# Design review: a nanobody against a MarR family repressor

The target is the MarR family transcriptional repressor of the 2-MHQ and catechol resistance regulon, from Bacillota. The site is a helical surface that mixes aromatic, small nonpolar and charged side chains.

Target sequence: MQEDNYILIKMHRINSTIDRKTAHIAAQYGLTLGQFGVLEALYHAGDLTVGEVKEKILSTDGTIPVVVRNLVKCDLIRQRKDENDGRRHILSLTDKGREVIAKAYPENAVMIEQEMQVWNEEEKQTLVRLFKKFAR

Starting nanobody: QVQLQESGGGLVQAGGSLRLSCAASGSISSFFMIGWYRQAPGKQRELVAHSDHRGDTYYADSVKGRFTISRDNAKNTVYLQMNSLKPEDTAVYYCNAYVEKEEGYYASYWGQGTQVTVSS

Predicted starting complex, target first:
Amino acid sequence: MQEDNYILIKMHRINSTIDRKTAHIAAQYGLTLGQFGVLEALYHAGDLTVGEVKEKILSTDGTIPVVVRNLVKCDLIRQRKDENDGRRHILSLTDKGREVIAKAYPENAVMIEQEMQVWNEEEKQTLVRLFKKFAR
Amino acid sequence: QVQLQESGGGLVQAGGSLRLSCAASGSISSFFMIGWYRQAPGKQRELVAHSDHRGDTYYADSVKGRFTISRDNAKNTVYLQMNSLKPEDTAVYYCNAYVEKEEGYYASYWGQGTQVTVSS
């Protein structure tokens, strides 16, 4: 209990530090942090509904509908109605969007790896195990 | 655990060619992506080329048209064919793989690197 607040504050600060660095990388490709997150989700998972994208995004600096609209406007994603449920919209990467995220994602991944080097392999494995106890 | 081992680096004259190899201990057809980075002295590590889970290839602008990434899934090996080499290509070249451990969780693996030196 005495350490609980310290842990929460440190988790917040680590996340904020990494988000700022991701936003800096994303900006080099003309993307906001939220736009990077949407492109990343589609790059990893393939076509997704708007709801599925919302579930996969870890951080965003705006509402998902606004982020999606701006990405469509920039021709980085396209939106279509779900053939089986016209109330749902499916998002997919355009060729332009795929080229952008295929470059931005690995640069961000290297940054995250560099930030996490404060922990050795055993410490990282311990952290993963502890985090899994909290959520699952 | 994935192990990556690079080979094929060396000294070459400007305009020459080298072929780098990266042998993986796991099935590269199951990797999210695998490719090559390089790091010159005093510079940040930069992406050179990669092949993603769809089989698509991507190149840094500085190497496009001169370098070709390819894979041999049967040998679990990725190659970087480097043609028309320039002194600016001098760097340590690293193989890197991104492998999904569970949904939404990827592990990054790196080789030890192989030196490429291009003399003028």

Every structure and outcome here is a prediction, with no binding measurements behind it. Numbering is sequential along each chain, not by an antibody scheme, and residues belong to the nanobody unless marked as the target's.

## CDR2 and the base of CDR3

The first design pairs D52V with R54W in CDR2 and is predicted to bind far more weakly than the start. Originally, D52 grazes target Y43, and R54 lies against target R98 despite their shared positive charge. The mutant has no reliable pose, and neither mutation can be blamed alone.

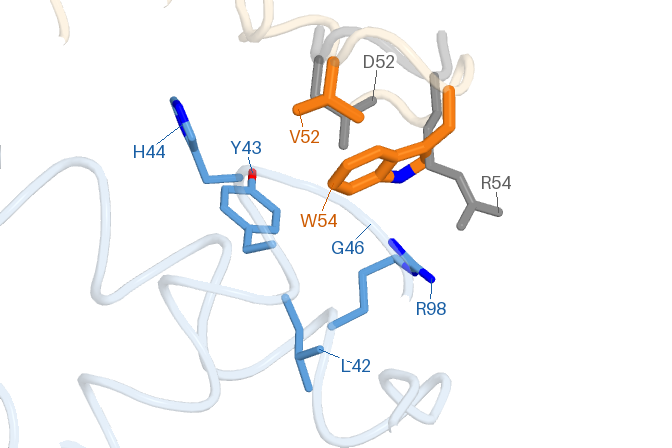
D52V and R54W near target Y43, H44 and R98, with old side chains gray, new ones orange and target residues blue. Throughout, dashed lines are the polar contacts of just the one model drawn; a bond that most other predictions lack is treated as absent in the text.

Y58K in CDR2 with S108N in CDR3 is far less likely to bind, by the model. Y58 rests on target A102 and S108 hydrogen-bonds to target E113. Disturbing either could matter, but the new side chains cannot be placed with confidence.

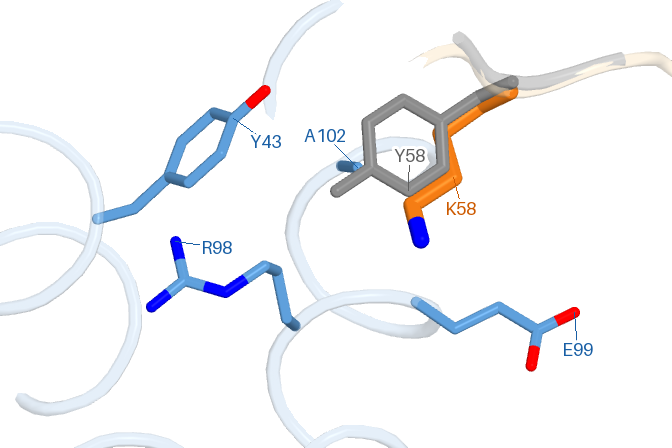
Y58K, overlaid on the earlier pose, near target R98, E99 and A102.

With S108D alone, predicted binding is much weaker and the pose uncertain. Aspartate replaces the hydroxyl that bonds to target E113 with a negative charge, so repulsion is a plausible cause.

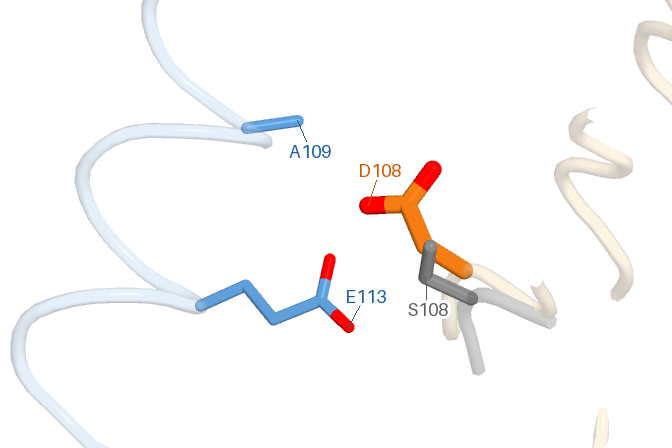
S108D, overlaid on the earlier pose, beside target A109 and E113.

S108P is predicted to bind more weakly. Proline cannot donate serine's hydrogen bond to target E113, though without a dependable pose the cause stays open. The start remains the best design so far.

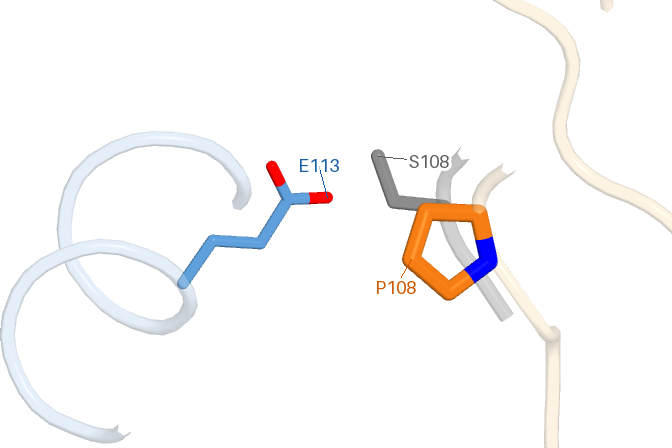
S108P beside target E113.

## The loops around target Y43, H44 and R98

Y106N, in CDR3, is predicted to bind more tightly and becomes the best design so far. Tyrosine leans on target H44, whereas asparagine hydrogen-bonds to target H44 and Y105, suggesting that a compact amide suits these polar rings. F32, H50 and D52 gain packing against target Y105, A102 and Y43 respectively, while Y98 loses its packing against target Y105.

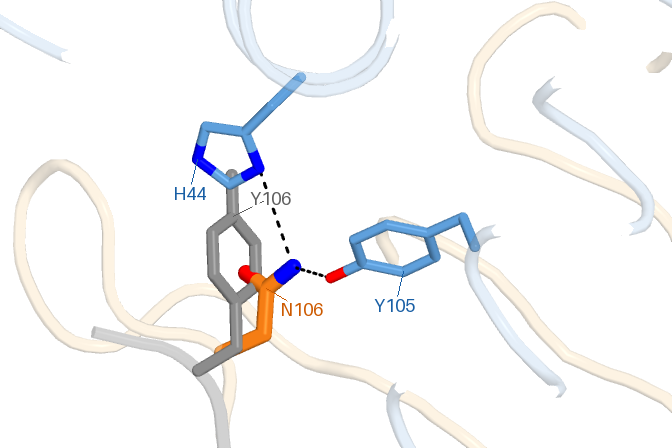
Y106N with target H44 and Y105.

Adding F32Y in CDR1 makes the design far less likely to bind, by the model. F32 nestles against target Y43, H44 and Y105. An extra hydroxyl may be hard to accommodate in this arrangement, but no trustworthy pose confirms that.

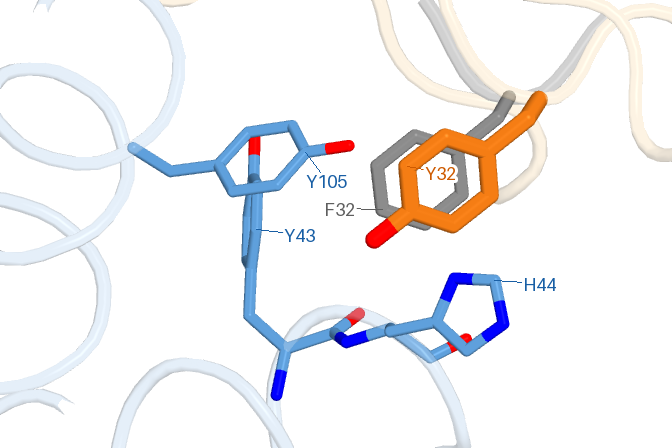
F32Y with target Y43, H44 and Y105.

The CDR2 mutation D56W weakens predicted binding. Aspartate only brushes target R98, while tryptophan lies against it. However, R54 loses its own packing there and M33 loses its packing against target Y105, so the new contact seems to cost more than it adds.

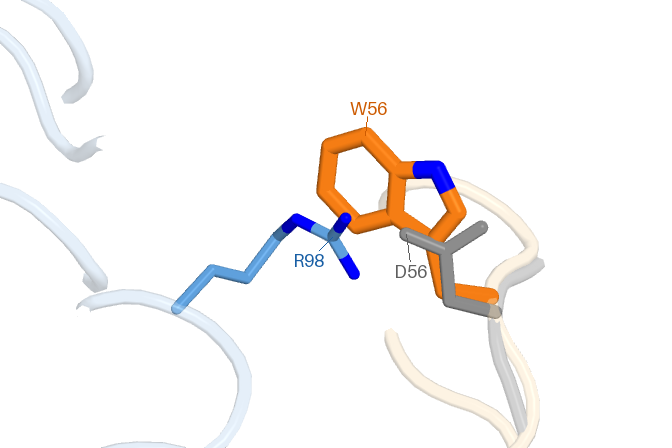
D56W beside target R98.

E100K, in CDR3, leaves predicted binding about the same and is not kept. Lysine preserves the packing against target H44 and adds a hydrogen bond to its backbone. The salt bridges from E102 to target K132 and from E103 to target K56 disappear, perhaps cancelling the gain.

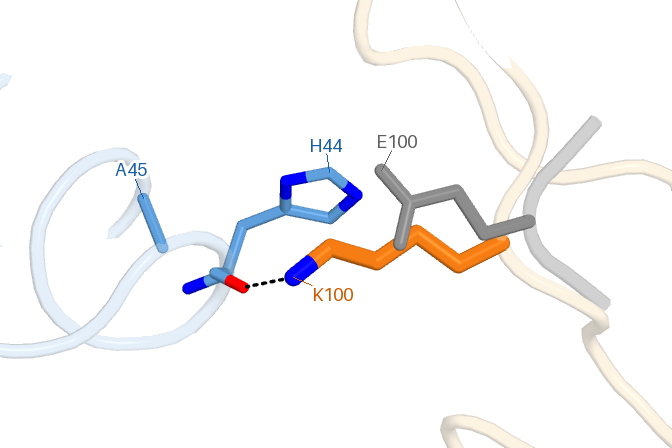
E100K with target H44 and A45.

A design with M33R in CDR1 is predicted to bind far more weakly. Methionine fits against target Y43, Y105 and P106, a largely nonpolar patch that probably tolerates a charge poorly. The arginine variant finds no convincing pose.

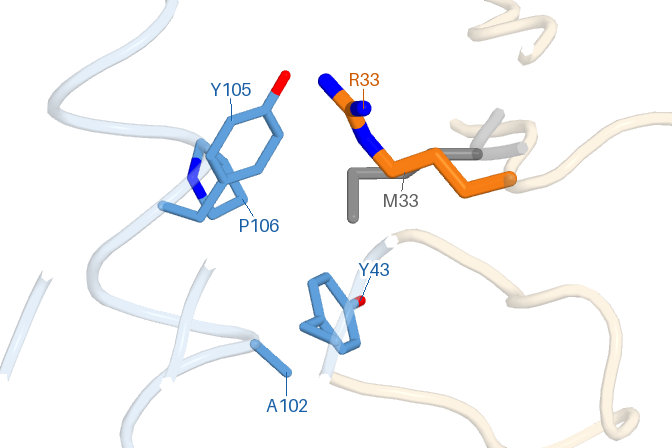
M33R among target Y43, A102, Y105 and P106.

Together, F32Y and N106W make binding much less likely, by the model, and leave the pose unresolved. Both positions contact target H44 and Y105 beforehand, F32 by packing and N106 by hydrogen bonds. Enlarging both may crowd that shared space.

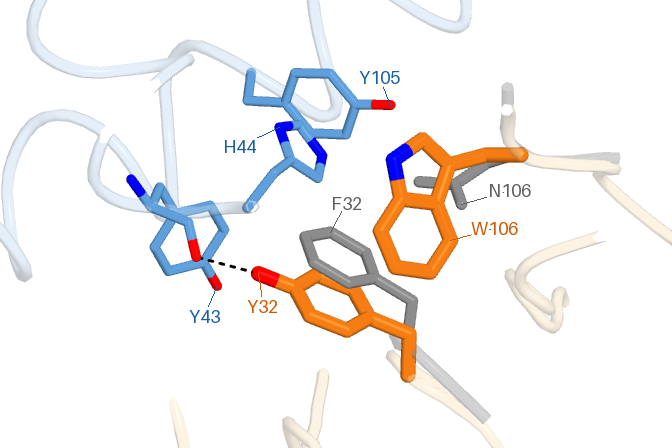
F32Y and N106W near target Y43, H44 and Y105.

Predicted binding is far weaker with Y58L in CDR2. Tyrosine covers target E99 and A102, while leucine shifts to target A102 and K103. M33 also loses its packing against target P106, as do D52 and H53 against target Y43. The broad ring may help seat the neighboring loops.

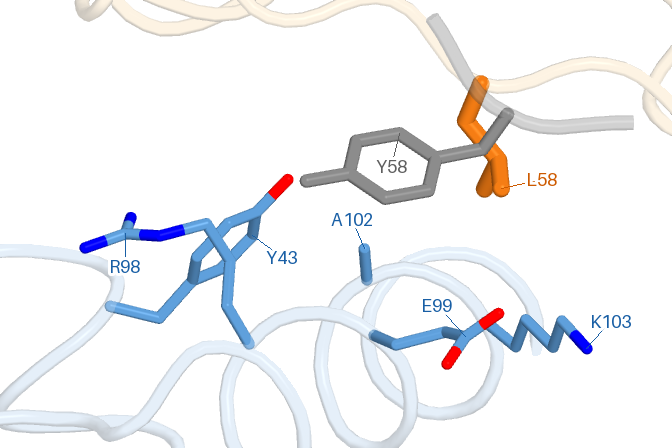
Y58L near target E99, A102 and K103.

D52L, in the same loop, is far less likely to bind, by the model. Aspartate here both touches and hydrogen-bonds to target Y43. Leucine cannot make that bond, a possible explanation, although its own placement is uncertain.

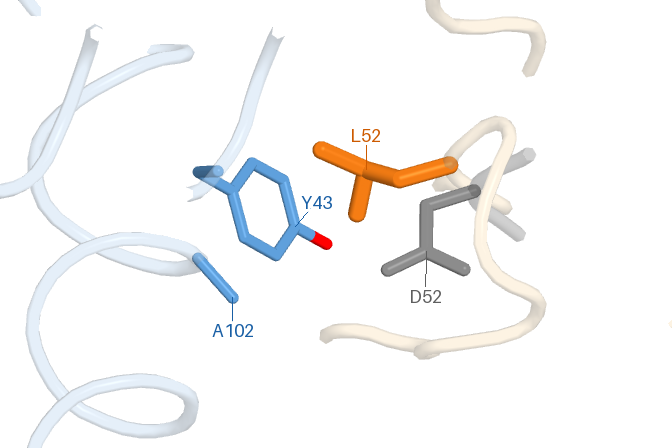
D52L with target Y43 and A102.

## Target E113 and the CDR2 side of the site

Combining F32Y in CDR1 with Y98R in CDR3 gives tighter predicted binding, and both join Y106N in the best design so far. The nanobody's position 98 trades packing against target A109 for a salt bridge to target E113. Y32 touches and hydrogen-bonds to target H44, giving up phenylalanine's packing against target Y43 and Y105.

Elsewhere, the Y59 backbone gains a hydrogen bond to target K103 and K64 a salt bridge to target E99, while H50, D52 and H53 lose some contact with target A102 and Y43. Since F32Y alone fares badly, Y98R appears to make the difference, perhaps by reseating the nanobody. Whether it needs Y32 is untested.

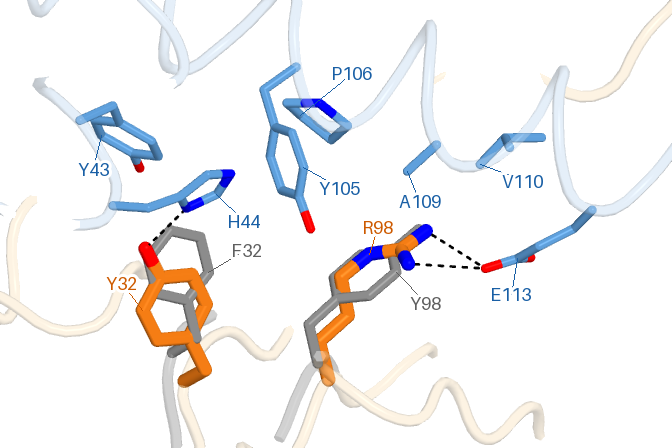
F32Y and Y98R with target H44, Y105, A109 and E113.

Y59I in CDR2 plus N106D in CDR3 is predicted to bind far more weakly. The backbone hydrogen bond from position 59 to target K103 is lost. D106 hydrogen-bonds to target Y105, which N106 only skims in the parent, and Y32 and L47 gain contacts with the target's Y43 backbone and P106 respectively. Either the lost bond or the added charge could outweigh these gains.

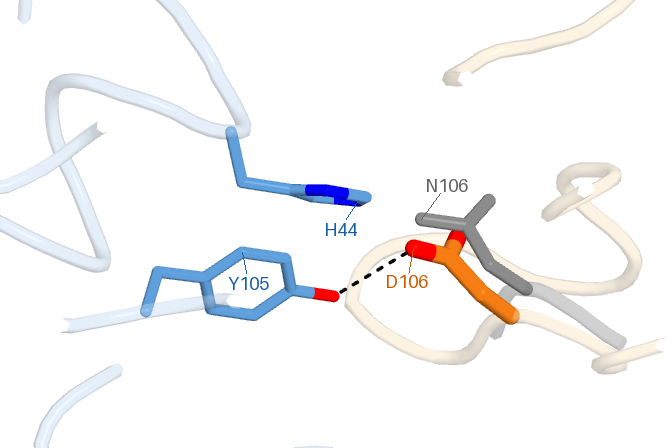
N106D with target H44 and Y105.

By the model, D52E makes binding much less likely. The longer acid still touches target Y43 but no longer hydrogen-bonds to it. Y59 also loses its bond to target K103, though L47 gains packing against target P106. With charge unchanged, aspartate's exact reach seems to matter.

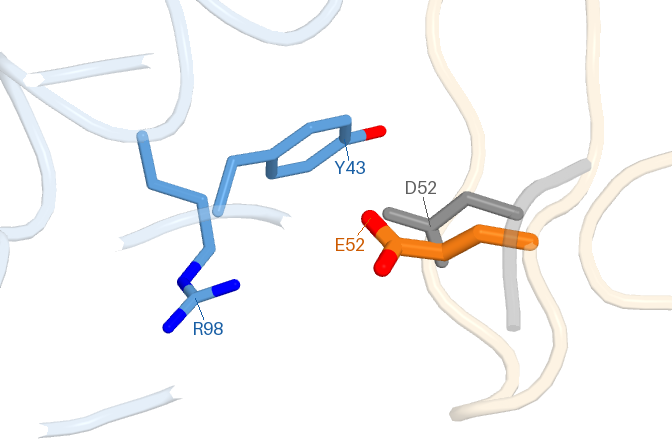
D52E near target Y43 and R98.

The S108L design is predicted to bind much more weakly and has no settled pose. Leucine removes the hydrogen bond to target E113 and may be too bulky for this spot at the base of CDR3.

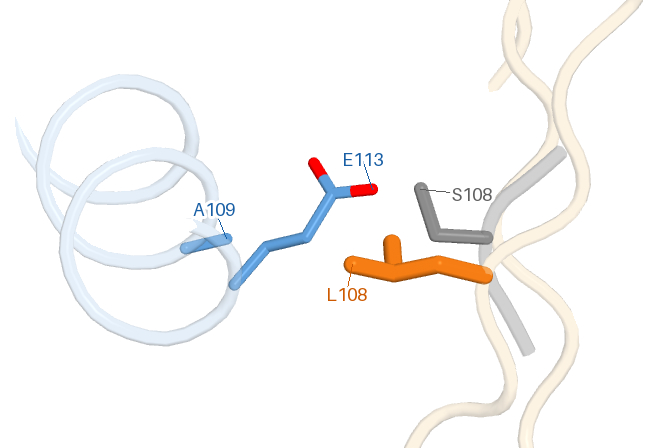
S108L beside target A109 and E113.

Y58R in CDR2 with E103D in CDR3 is far less likely to bind, by the model, and cannot be positioned reliably. Y58 lies across target E99 and A102, whereas E103 has no lasting contact in the parent. Losing the ring is the likelier cause, though the pair does not isolate it.

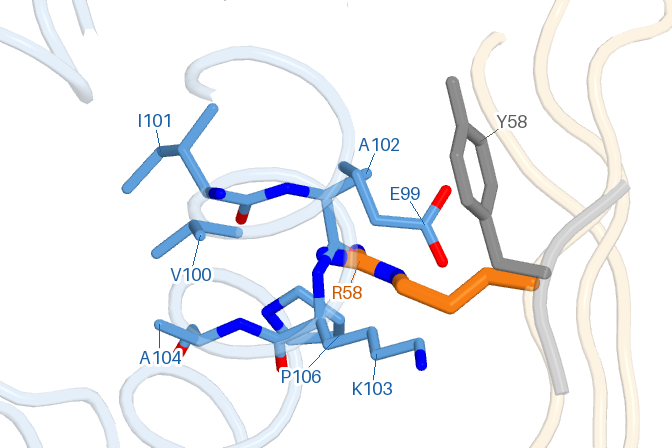
Y58R, overlaid on the earlier pose, near target E99, A102 and K103.

S108P, now made alongside Y32, R98 and N106 in the nanobody, is predicted to bind more tightly and is kept. Proline rests against target E113 in place of serine's hydrogen bond. W110 also loses its hydrogen bond to that glutamate, while D52 regains packing against target Y43. The same mutation weakens predicted binding in the starting design. Possibly the nanobody's R98 now satisfies the glutamate, leaving a compact proline free to stiffen the loop.

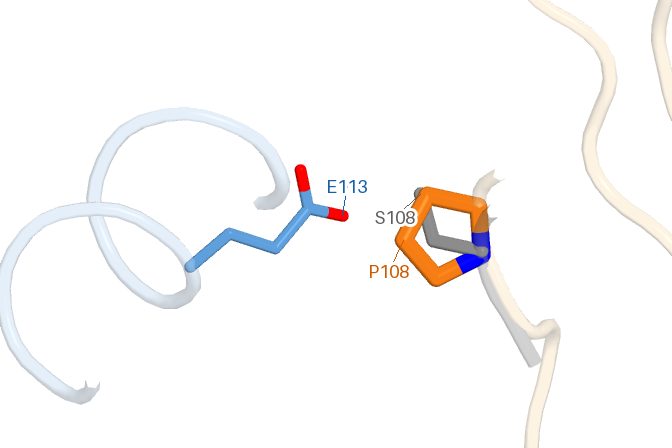
S108P next to target E113.

## The interface as a whole

The best design overall carries F32Y, Y98R, Y106N and S108P. It has a confident modelled interface and is predicted to bind far more tightly than the start.

Final sequence: QVQLQESGGGLVQAGGSLRLSCAASGSISSFYMIGWYRQAPGKQRELVAHSDHRGDTYYADSVKGRFTISRDNAKNTVYLQMNSLKPEDTAVYYCNARVEKEEGYNAPYWGQGTQVTVSS

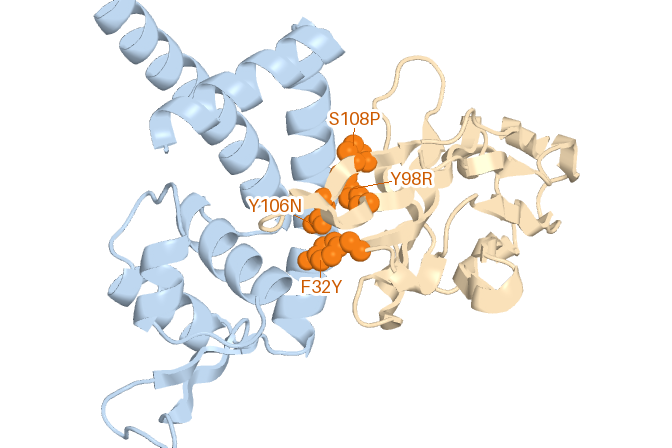
The final complex, with the target pale blue, the nanobody pale orange and side chains that differ from the start as orange spheres.

Around target Y43, H44 and Y105, the predictions favor nonpolar packing from M33 and hydrogen bonds from short polar side chains at D52 and N106. Position 32 is aromatic throughout, with tyrosine favored only in company with Y98R. Over target E99 and A102 they favor the ring of Y58, with the Y59 backbone and the framework charges D61 and K64 engaging target K103 and E99 nearby. At target E113 they favor the nanobody's R98 and a small residue at 108: serine in the starting context, proline once the other three mutations are present. Framework Y37 and W110 cover target V110, though neither is varied.

The predictions argue against arginine at 33, a longer or nonpolar residue at 52, removing the ring at 58, and aspartate or leucine at 108. They also give no reward for local contacts that displace others, as with D56W and E100K.